# Reading a nanobody interface on an LTXXQ motif protein

The target is an LTXXQ motif family protein from Armatimonas, possibly a single domain of it: MNALFFALCLLAPQQAPAVPTDTAKKALAVQEHIADLSLLQSLTPLKLTAPQIEKLLPILKKARERAVELNRQDDEALVGLTGEVAKARAQAIAEGTFPETIEKRIGETQRLAASRRLETTRKTVAEVLESLREILTPTQKDEIEQQSEKFFGGKRVPKEYGKEPSKAPKSVVQDLAISAYIERVLLFDRSITLLELIKAAASKSAN

The starting binder is a nanobody: QVQLQESGGGLVQAGGSLRLSCAASGNTEGIYNMGWYRQAPGKEREFVAAILLPDRKHYADSVKGRFTISRDNAKNTVYLQMNSLKPEDTAVYYCASYNSNYWGQGTQVTVSS

The two are predicted to dock like this:
Amino acid sequence: MNALFFALCLLAPQQAPAVPTDTAKKALAVQEHIADLSLLQSLTPLKLTAPQIEKLLPILKKARERAVELNRQDDEALVGLTGEVAKARAQAIAEGTFPETIEKRIGETQRLAASRRLETTRKTVAEVLESLREILTPTQKDEIEQQSEKFFGGKRVPKEYGKEPSKAPKSVVQDLAISAYIERVLLFDRSITLLELIKAAASKSAN
Amino acid sequence: QVQLQESGGGLVQAGGSLRLSCAASGNTEGIYNMGWYRQAPGKEREFVAAILLPDRKHYADSVKGRFTISRDNAKNTVYLQMNSLKPEDTAVYYCASYNSNYWGQGTQVTVSS
């Protein structure tokens, strides 16, 4: 069994199999709010002020637009394989054989998509990181470092340093922790929504 | 999973130069925070240099001004240019990916008098 064919199937998102019922729609809303609670456990201890959120939101929205464009490009690349995959599928069904070129074509498509996503992620995380360094207070950066333990299996640095984070300079450890926070907490549509709601609640609740 | 392959080590006279390479292969998602470490016989592994996003470079004091870290994102390769080498730079040099919890196998650098 060829790992390339399994890898292509795993790249495609699983589709919901049925039209949602009223109960299913309500269940999806609850699942979304449960996921929001997990994000809020990471967002609220940062104690971002309304001015900080106002500066951060445009940066995150631009980052999400790039993510949407990446998904569109990946979809276009997959659609571009339509004819070749259909022919290979028909041949395999009829003859039990596969065209010799199909593995290369699928693999090239997957490699290009992965490369495109890696390059865009590097650029996006870098831009958000530079902005966060300017926006965040030292205390907020310390909070992110504290949280990094749950991102790295209970350590303040990536798991490959799980025994001895002191071997890297402090500035390296802090940069790694902030990068992980961006990737695992900030770069989601739900985080943008939650930050907007946090800002709005702070304005209305101020006494 | 990621694999890291160091190359470019060897024997060189003091004052000479070497360029180490660390090529990443396999699943390279998130391979953009990289470091070099070294270990001399009988000593603990020590930090040499790191290249972090967006292109922030960090160096140990003992190598600052002599070593330069760089990368080629298209090749998923990180480089360590080592100039003005000294006998105390003799060690096995390892590259590491901070994101994927992997180390390379190491490459020997020997600096003779």
């Amino acid at each position: 069994m060829n790992a390339l064919f399994f890898a292509l199937c795993l790249l495609a998102p699983q589709q919901a199999p049925a039209v949602p019922t009223d109960t299913a729609k309500k269940a999806l809303a609850v699942q979304e709010h449960i996921a929001d609670l997990s994000l809020l456990q990471s967002l609220t201890p940062l104690k971002l002020t309304a001015p900080q959120i106002e500066k951060l939101l445009p940066i995150l929205k631009k980052a999400r637009e790039r993510a949407v464009e990446l998904n569109r490009q990946d979809d276009e690349a997959l659609v571009g394989l339509t004819g070749e995959v259909a022919k290979a599928r028909a041949q395999a069904i009829a003859e039990g054989t596969f065209p010799e070129t199909i593995e290369k074509r699928i693999g090239e498509t997957q490699r290009l998509a992965a490369s495109r996503r890696l390059e865009t992620t590097r650029k996006t995380v870098a831009e958000v990181l530079e902005s966060l360094r300017e926006i965040l207070t030292p205390t907020q950066k310390d909070e992110i470092e504290q949280q990094s333990e749950k991102f790295f299996g209970g350590k303040r640095v990536p798991k490959e340093y799980g025994k001895e984070p002191s071997k890297a300079p402090k500035s390296v450890v802090q940069d790694l922790a902030i990068s992980a926070y961006i990737e695992r907490v900030l770069l989601f549509d739900r985080s943008i929504t939650l930050l907007e709601l946090i800002k709005a609640a702070a304005s209305k609740s101020a006494n | 999973q990621v694999q890291l392959q160091e190359s470019g080590g060897g024997l060189v006279q003091a004052g000479g130069s070497l360029r180490l390479s660390c090529a990443a292969s396999g699943n390279t998602e998130g391979i953009y925070n990289m470091g070099w470490y070294r270990q001399a016989p009988g000593k603990e592994r020590e930090f040499v240099a790191a290249i972090l996003l967006p292109d922030r470079k960090h160096y140990a004091d003992s190598v600052k001004g002599r070593f330069t870290i760089s990368r080629d994102n298209a090749k998923n390769t990180v480089y360590l240019q080592m100039n003005s080498l000294k006998p105390e730079d003799t060690a096995v040099y390892y590259c590491a990916s901070y994101n994927s919890n992997y180390w390379g196998q190491g490459t020997q650098v020997t600096v003779s008098s």

Numbering runs sequentially along each chain rather than following an antibody scheme, so below, residues up to 113 are the binder's and higher numbers are the target's. The site spans a helical stretch from Leu118 to Arg133, another from Ser171 to Glu183, and a loop region around Tyr161.

All structures and outcomes here reflect a prediction model's view, not laboratory measurement. Each mutant is made from the current lead, initially the starting binder, and compared with it. Changes carry forward only when a mutant becomes the lead.

## The binder's loops and the target's helices

Is Y32R/L52F predicted to be an upgrade, given that Tyr32 in CDR1 rests against Leu118 and Arg122 and hydrogen-bonds to Glu183, while Leu52 in CDR2 meets Val172 and Asp175? No, a downgrade. The model cannot place the mutant reliably. Arginine may be repelled by Arg122, or phenylalanine may crowd Val172.

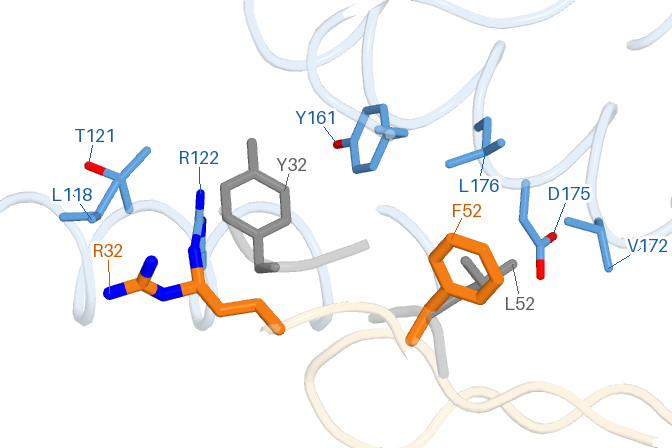
Y32R/L52F near target Leu118, Arg122 and Val172, with old side chains gray, new ones orange and target residues blue. Each close-up shows one of several predicted models, with close polar atoms joined by dashes; some don't hold up in repeat predictions, and the text doesn't count them.

Gly30 only grazes Leu118, and Asn101 in CDR3 only brushes Glu160 and Tyr161. Is tighter or looser binding expected after G30Q/N101Y? Looser. No dependable binding mode emerges. Both changes add bulk at the rim, where room may be limited.

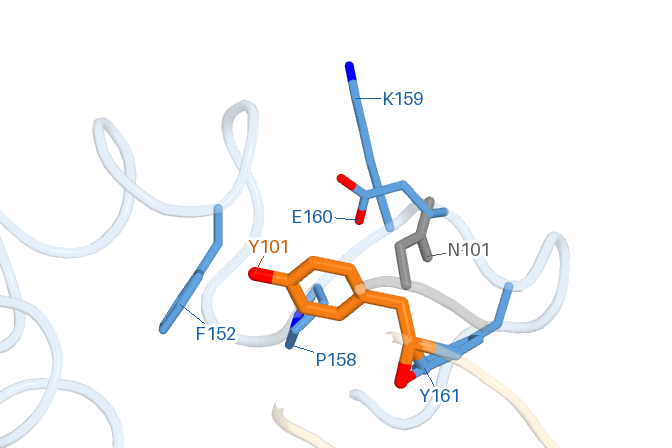
N101Y near target Glu160 and Tyr161.

Pro54 sits against Ala126 and Glu130. Is predicted binding preserved, improved or reduced following P54K? Preserved, and the lead stands. The binder shifts, its Arg45 reaching Tyr161 as its Asn73 stops leaning on Arg122. Lysine keeps the Ala126 contact but forms no salt bridge with Glu130, so its charge apparently goes unused.

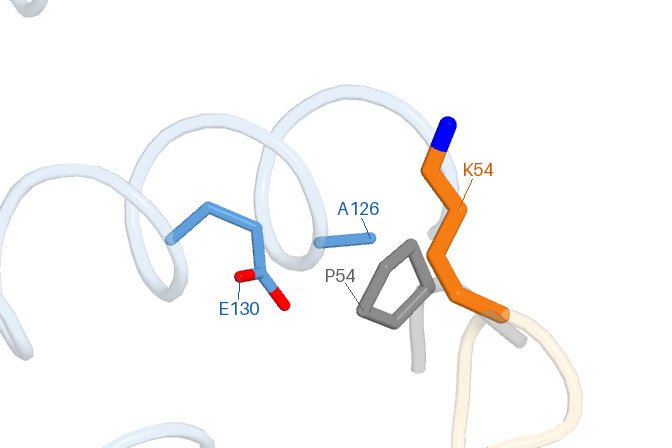
P54K beside target Ala126 and Glu130.

Is T28S/S97I a predicted upgrade, when Thr28 hardly reaches Leu118 and Ser97 has no lasting target contact? No, a downgrade. The mutant's placement is uncertain, and such faint original contacts do not explain the loss.

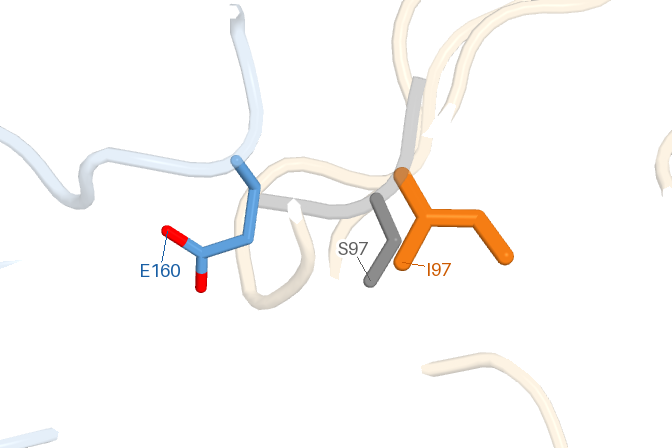
S97I with target Glu160.

Does the model expect tighter or looser binding after Y32N/L52F, which replaces the tyrosine against Leu118, Arg122 and Glu183 and the leucine against Val172 and Asp175? Looser, with no trustworthy arrangement. Asparagine gives up the ring's broad surface, but L52F, shared with Y32R/L52F, could account for both results.

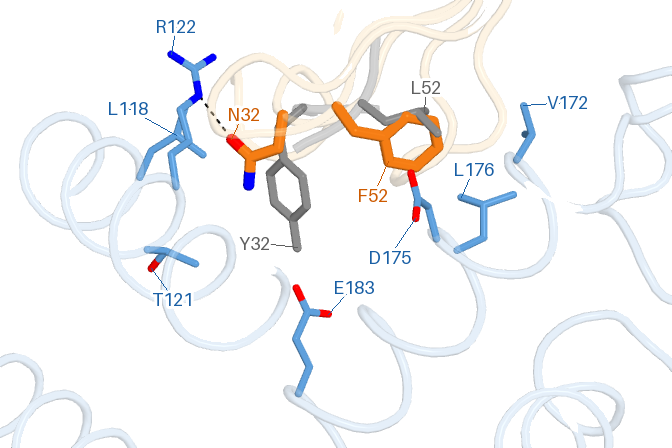
Y32N/L52F near target Leu118, Arg122, Val172 and Glu183.

## CDR3 and the neighboring loops

Tyr98 lies against Tyr161 and Leu176, and Pro54 against Ala126 and Glu130. Is modelled binding preserved, improved or reduced following P54F/Y98L? Reduced. The model settles on no clear complex. Phenylalanine may be too bulky against the helix, or leucine may not cover what tyrosine did.

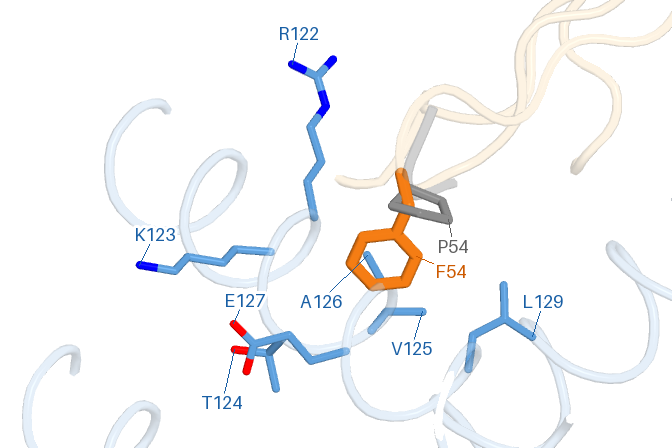
P54F, overlaid on the earlier design's pose, near target Ala126 and Leu129.

Ala50 just skims Val172, while Tyr32 engages Leu118, Arg122 and Glu183. Is Y32G/A50F an upgrade in the prediction? No, a downgrade, and its position on the target is unresolved. Glycine strips away a contacting side chain, and phenylalanine may overfill the space by Val172. Either could be responsible.

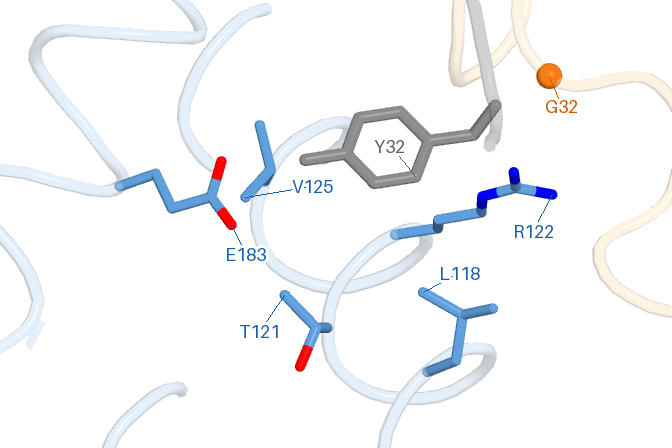
Y32G near target Leu118, Arg122 and Glu183.

Is tighter or looser binding predicted after P54F/Y98T, which again alters the proline by Ala126 and Glu130 and the tyrosine by Tyr161 and Leu176? Looser, without a reliable fit. Threonine is probably too short to stand in for tyrosine, though the recurring P54F prevents a firm conclusion.

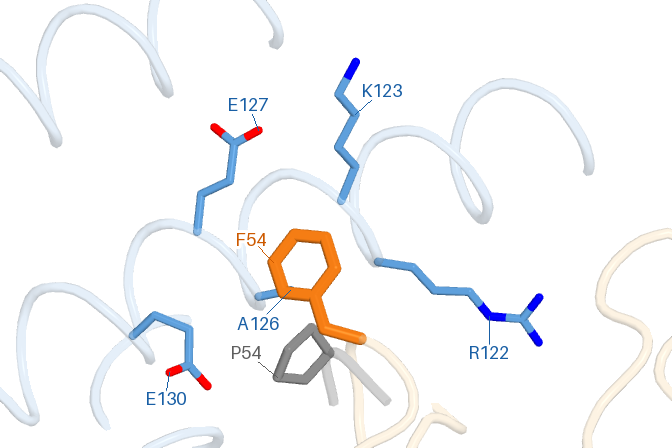
P54F, overlaid on the earlier design's pose, near target Ala126 and Glu130.

Y98H/N101R replaces Tyr98, against Tyr161 and Leu176, and Asn101, at the fringe of Glu160 and Tyr161. Is predicted binding preserved, improved or reduced? Reduced, and the docking is again uncertain. Every mutant lacking Tyr98 has lost ground, suggesting that its large ring matters, but each carries a second change.

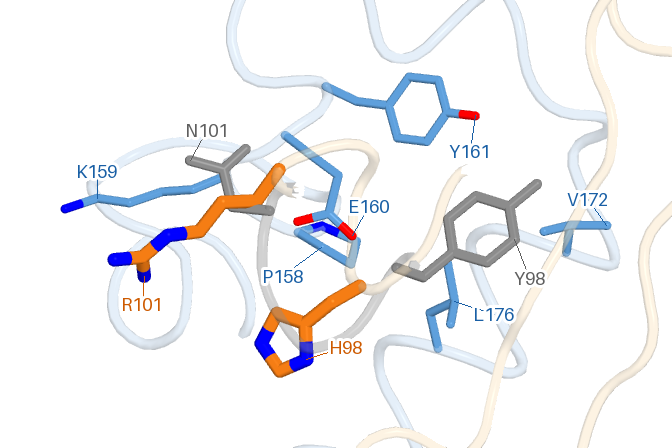
Y98H/N101R, overlaid on the earlier design's pose, near target Glu160, Tyr161 and Leu176.

Asn99 has no persistent contact with the target. Is N99D a predicted upgrade? Yes, an upgrade, and it becomes the current lead. Aspartate makes no lasting contact either, and binder Asn73 no longer rests on Arg122. The contacts leave this gain unexplained, though loop shape or longer-range charge effects could contribute.

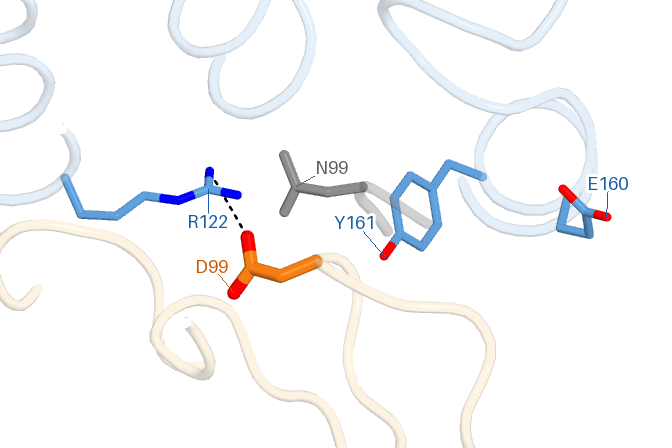
N99D with target Arg122, Glu160 and Tyr161.

## CDR2 between the helices

Binder Arg56 forms a salt bridge with Asp175 but also presses against the like-charged Arg133. Is tighter or looser binding expected after R56H? Neither, really, so arginine stays. Histidine lies against Arg133 and hydrogen-bonds to it. That bond and the relief from repulsion probably offset the lost salt bridge.

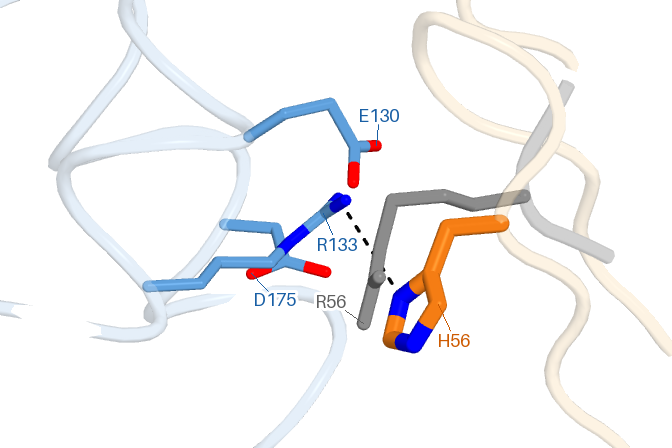
R56H among target Glu130, Arg133 and Asp175.

In the current lead, Ala50 grazes Val172 and Pro54 meets Glu130. Is computed binding preserved, improved or reduced following A50L/P54N? Sharply reduced, with no credible placement. Both mutants that enlarge Ala50 have fared worse, hinting at a tight space, although neither isolates that change.

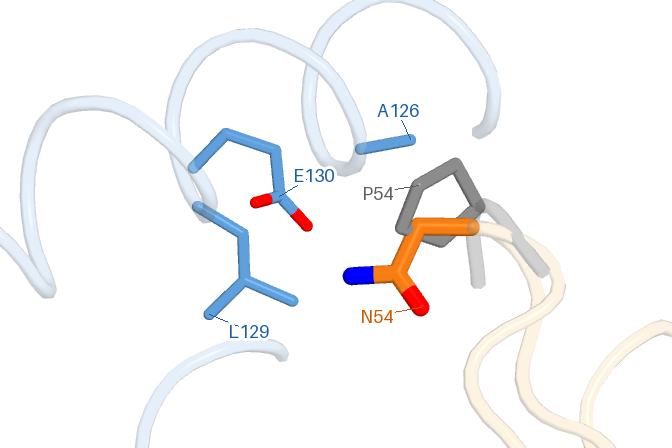
P54N, overlaid on the earlier design's pose, near target Ala126, Leu129 and Glu130.

## CDR1 near Leu118 and Leu176

Binder Glu29 scarcely reaches Leu118, and Tyr32 now rests only on Arg122. Is E29R/Y32W predicted to be an upgrade? Yes, a large one, and it takes over as lead. Arg29 lies along Leu118 and forms a salt bridge with Glu183, while Trp32 spreads across Leu118, Thr121 and Arg122. Elsewhere, binder Ala96 meets Tyr161 and Arg56 loses its close fit against Asp175. A complementary charge and a broader ring both plausibly help, but their shares cannot be separated.

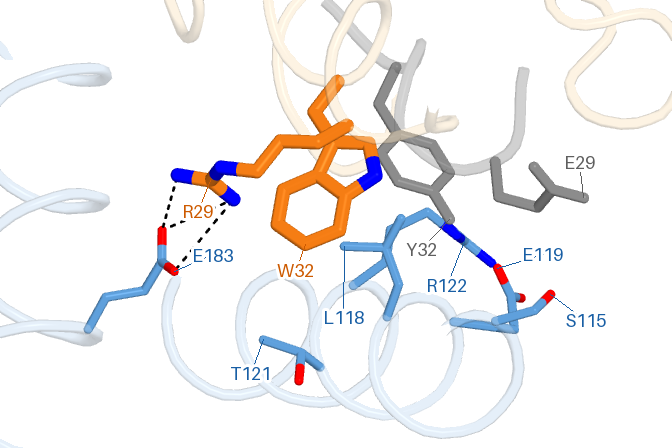
E29R/Y32W near target Leu118, Thr121, Arg122 and Glu183.

Asn33 nestles against Leu176. Does the model expect tighter or looser binding after N33S? Looser. Serine only skims Leu176, and binder Ala96 leaves Tyr161, though Arg56 settles back against Asp175. This lone change suggests that the position needs asparagine's extra reach.

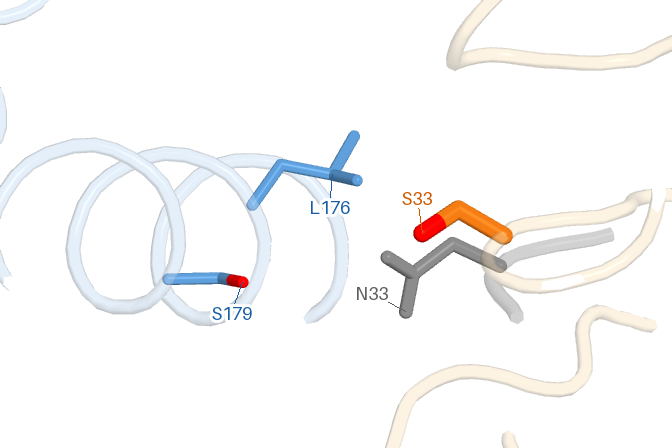
N33S beside target Leu176 and Ser179.

## CDR2 around Ala126

Pro54 now touches Ala126 and Glu130, while Tyr102 has no steady partner on the target. Is predicted binding preserved, improved or reduced following P54N/Y102F? Improved, and both changes enter the lead. Asn54 meets Ala126 and Leu129 and hydrogen-bonds to Glu130, while Phe102 still makes no lasting contact.

Nearby, the backbone of Leu53 hydrogen-bonds to Arg122 and Arg56 gains a salt bridge with Glu130. Binder Phe47, His58 and Ala96 lose contacts with Val172, Asp175 and Tyr161, respectively. The polar links to Glu130 are a plausible source of the gain, though Y102F may contribute. The result also points to A50L as the likelier problem in A50L/P54N.

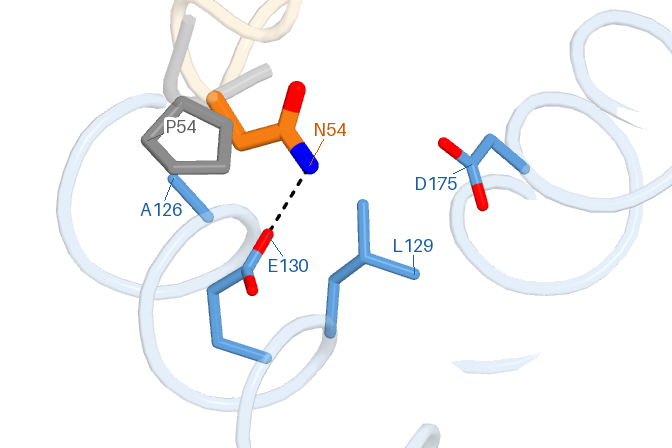
P54N near target Ala126, Leu129 and Glu130.

Gly30 now has no regular target contact, while Leu53 covers Val125 and Ala126 and bonds to Arg122 through its backbone. Is G30A/L53V a predicted upgrade? Yes, an upgrade, and it becomes the current lead. Ala30 makes no steady contact, and Val53 keeps only Ala126. However, Asn54 closes in on Glu130, Tyr98 reaches Pro158 and Trp103 meets Glu160. A smaller residue 53 may let the binder seat better, or alanine may steady CDR1.

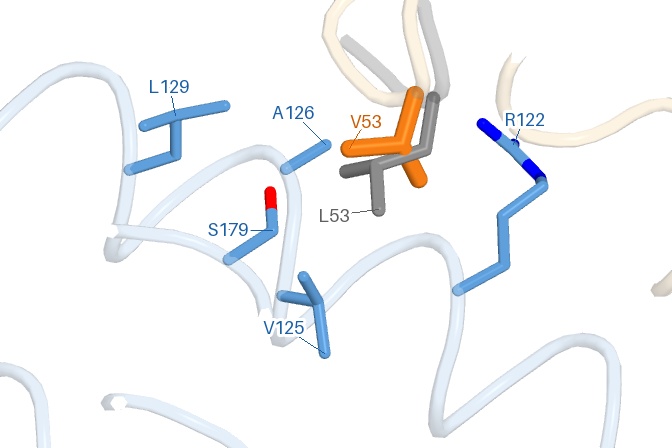
L53V near target Arg122, Val125 and Ala126.

Thr28 is at the very edge of Leu118, and Val53 sits on Ala126. Is tighter or looser binding expected after T28W/V53W? Much looser, and the model cannot position the mutant with any certainty. Tryptophan probably overfills the spot that suits valine, though Trp28 could also interfere.

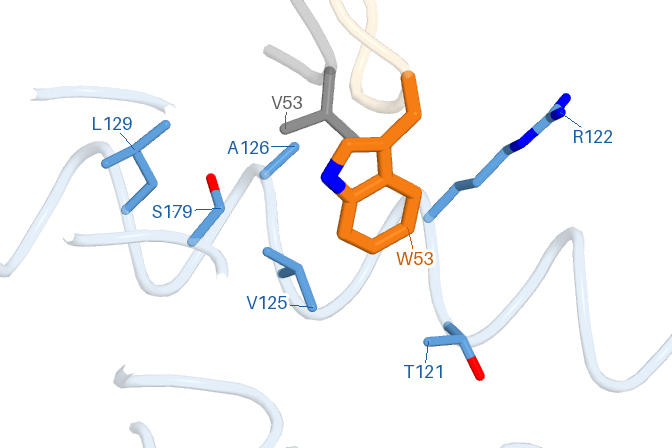
V53W near target Val125, Ala126 and Leu129.

## What the target wants

The best design overall carries E29R/G30A/Y32W/L53V/P54N/N99D/Y102F. It ranks far above the start, and its interface is predicted with confidence.

Its sequence is: QVQLQESGGGLVQAGGSLRLSCAASGNTRAIWNMGWYRQAPGKEREFVAAILVNDRKHYADSVKGRFTISRDNAKNTVYLQMNSLKPEDTAVYYCASYDSNFWGQGTQVTVSS

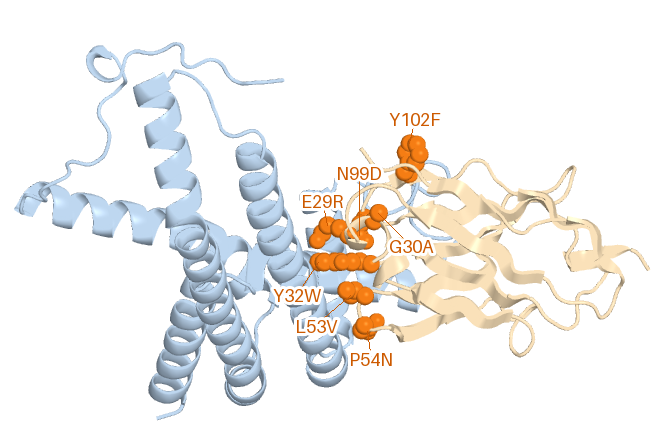
The final complex, with the target pale blue, the binder pale orange and side chains that differ from the start as orange spheres.

In CDR1, the predictions favor a broad aromatic ring at 32 over Leu118, Thr121 and Arg122, paired with a positive side chain at 29 for Glu183. Position 33 should be long enough to reach Leu176.

In CDR2, they favor alanine at 50, leucine at 52 against Val172, a compact hydrophobic residue at 53 on Ala126, and a hydrogen-bond donor at 54 for Glu130. Position 56 accepts arginine or, where tried, histidine, and His58 bonds to Ser171.

In CDR3, the favored residues are aspartate at 99, for unclear reasons, and tyrosine at 98, which spans Val157, Pro158, Val172 and Leu176. The untested framework residues hold the target's loop region: Tyr37 and Trp103 meet Tyr161, Phe47 meets Pro169, and Glu44 and Arg45 form salt bridges with Lys167 and Glu160.

The predictions discourage shortening Asn33. Less firmly, because the evidence comes from paired changes, they also discourage losing the rings at 32 and 98 or adding bulk at 50, 52, 53 and 101, or a large ring at 54.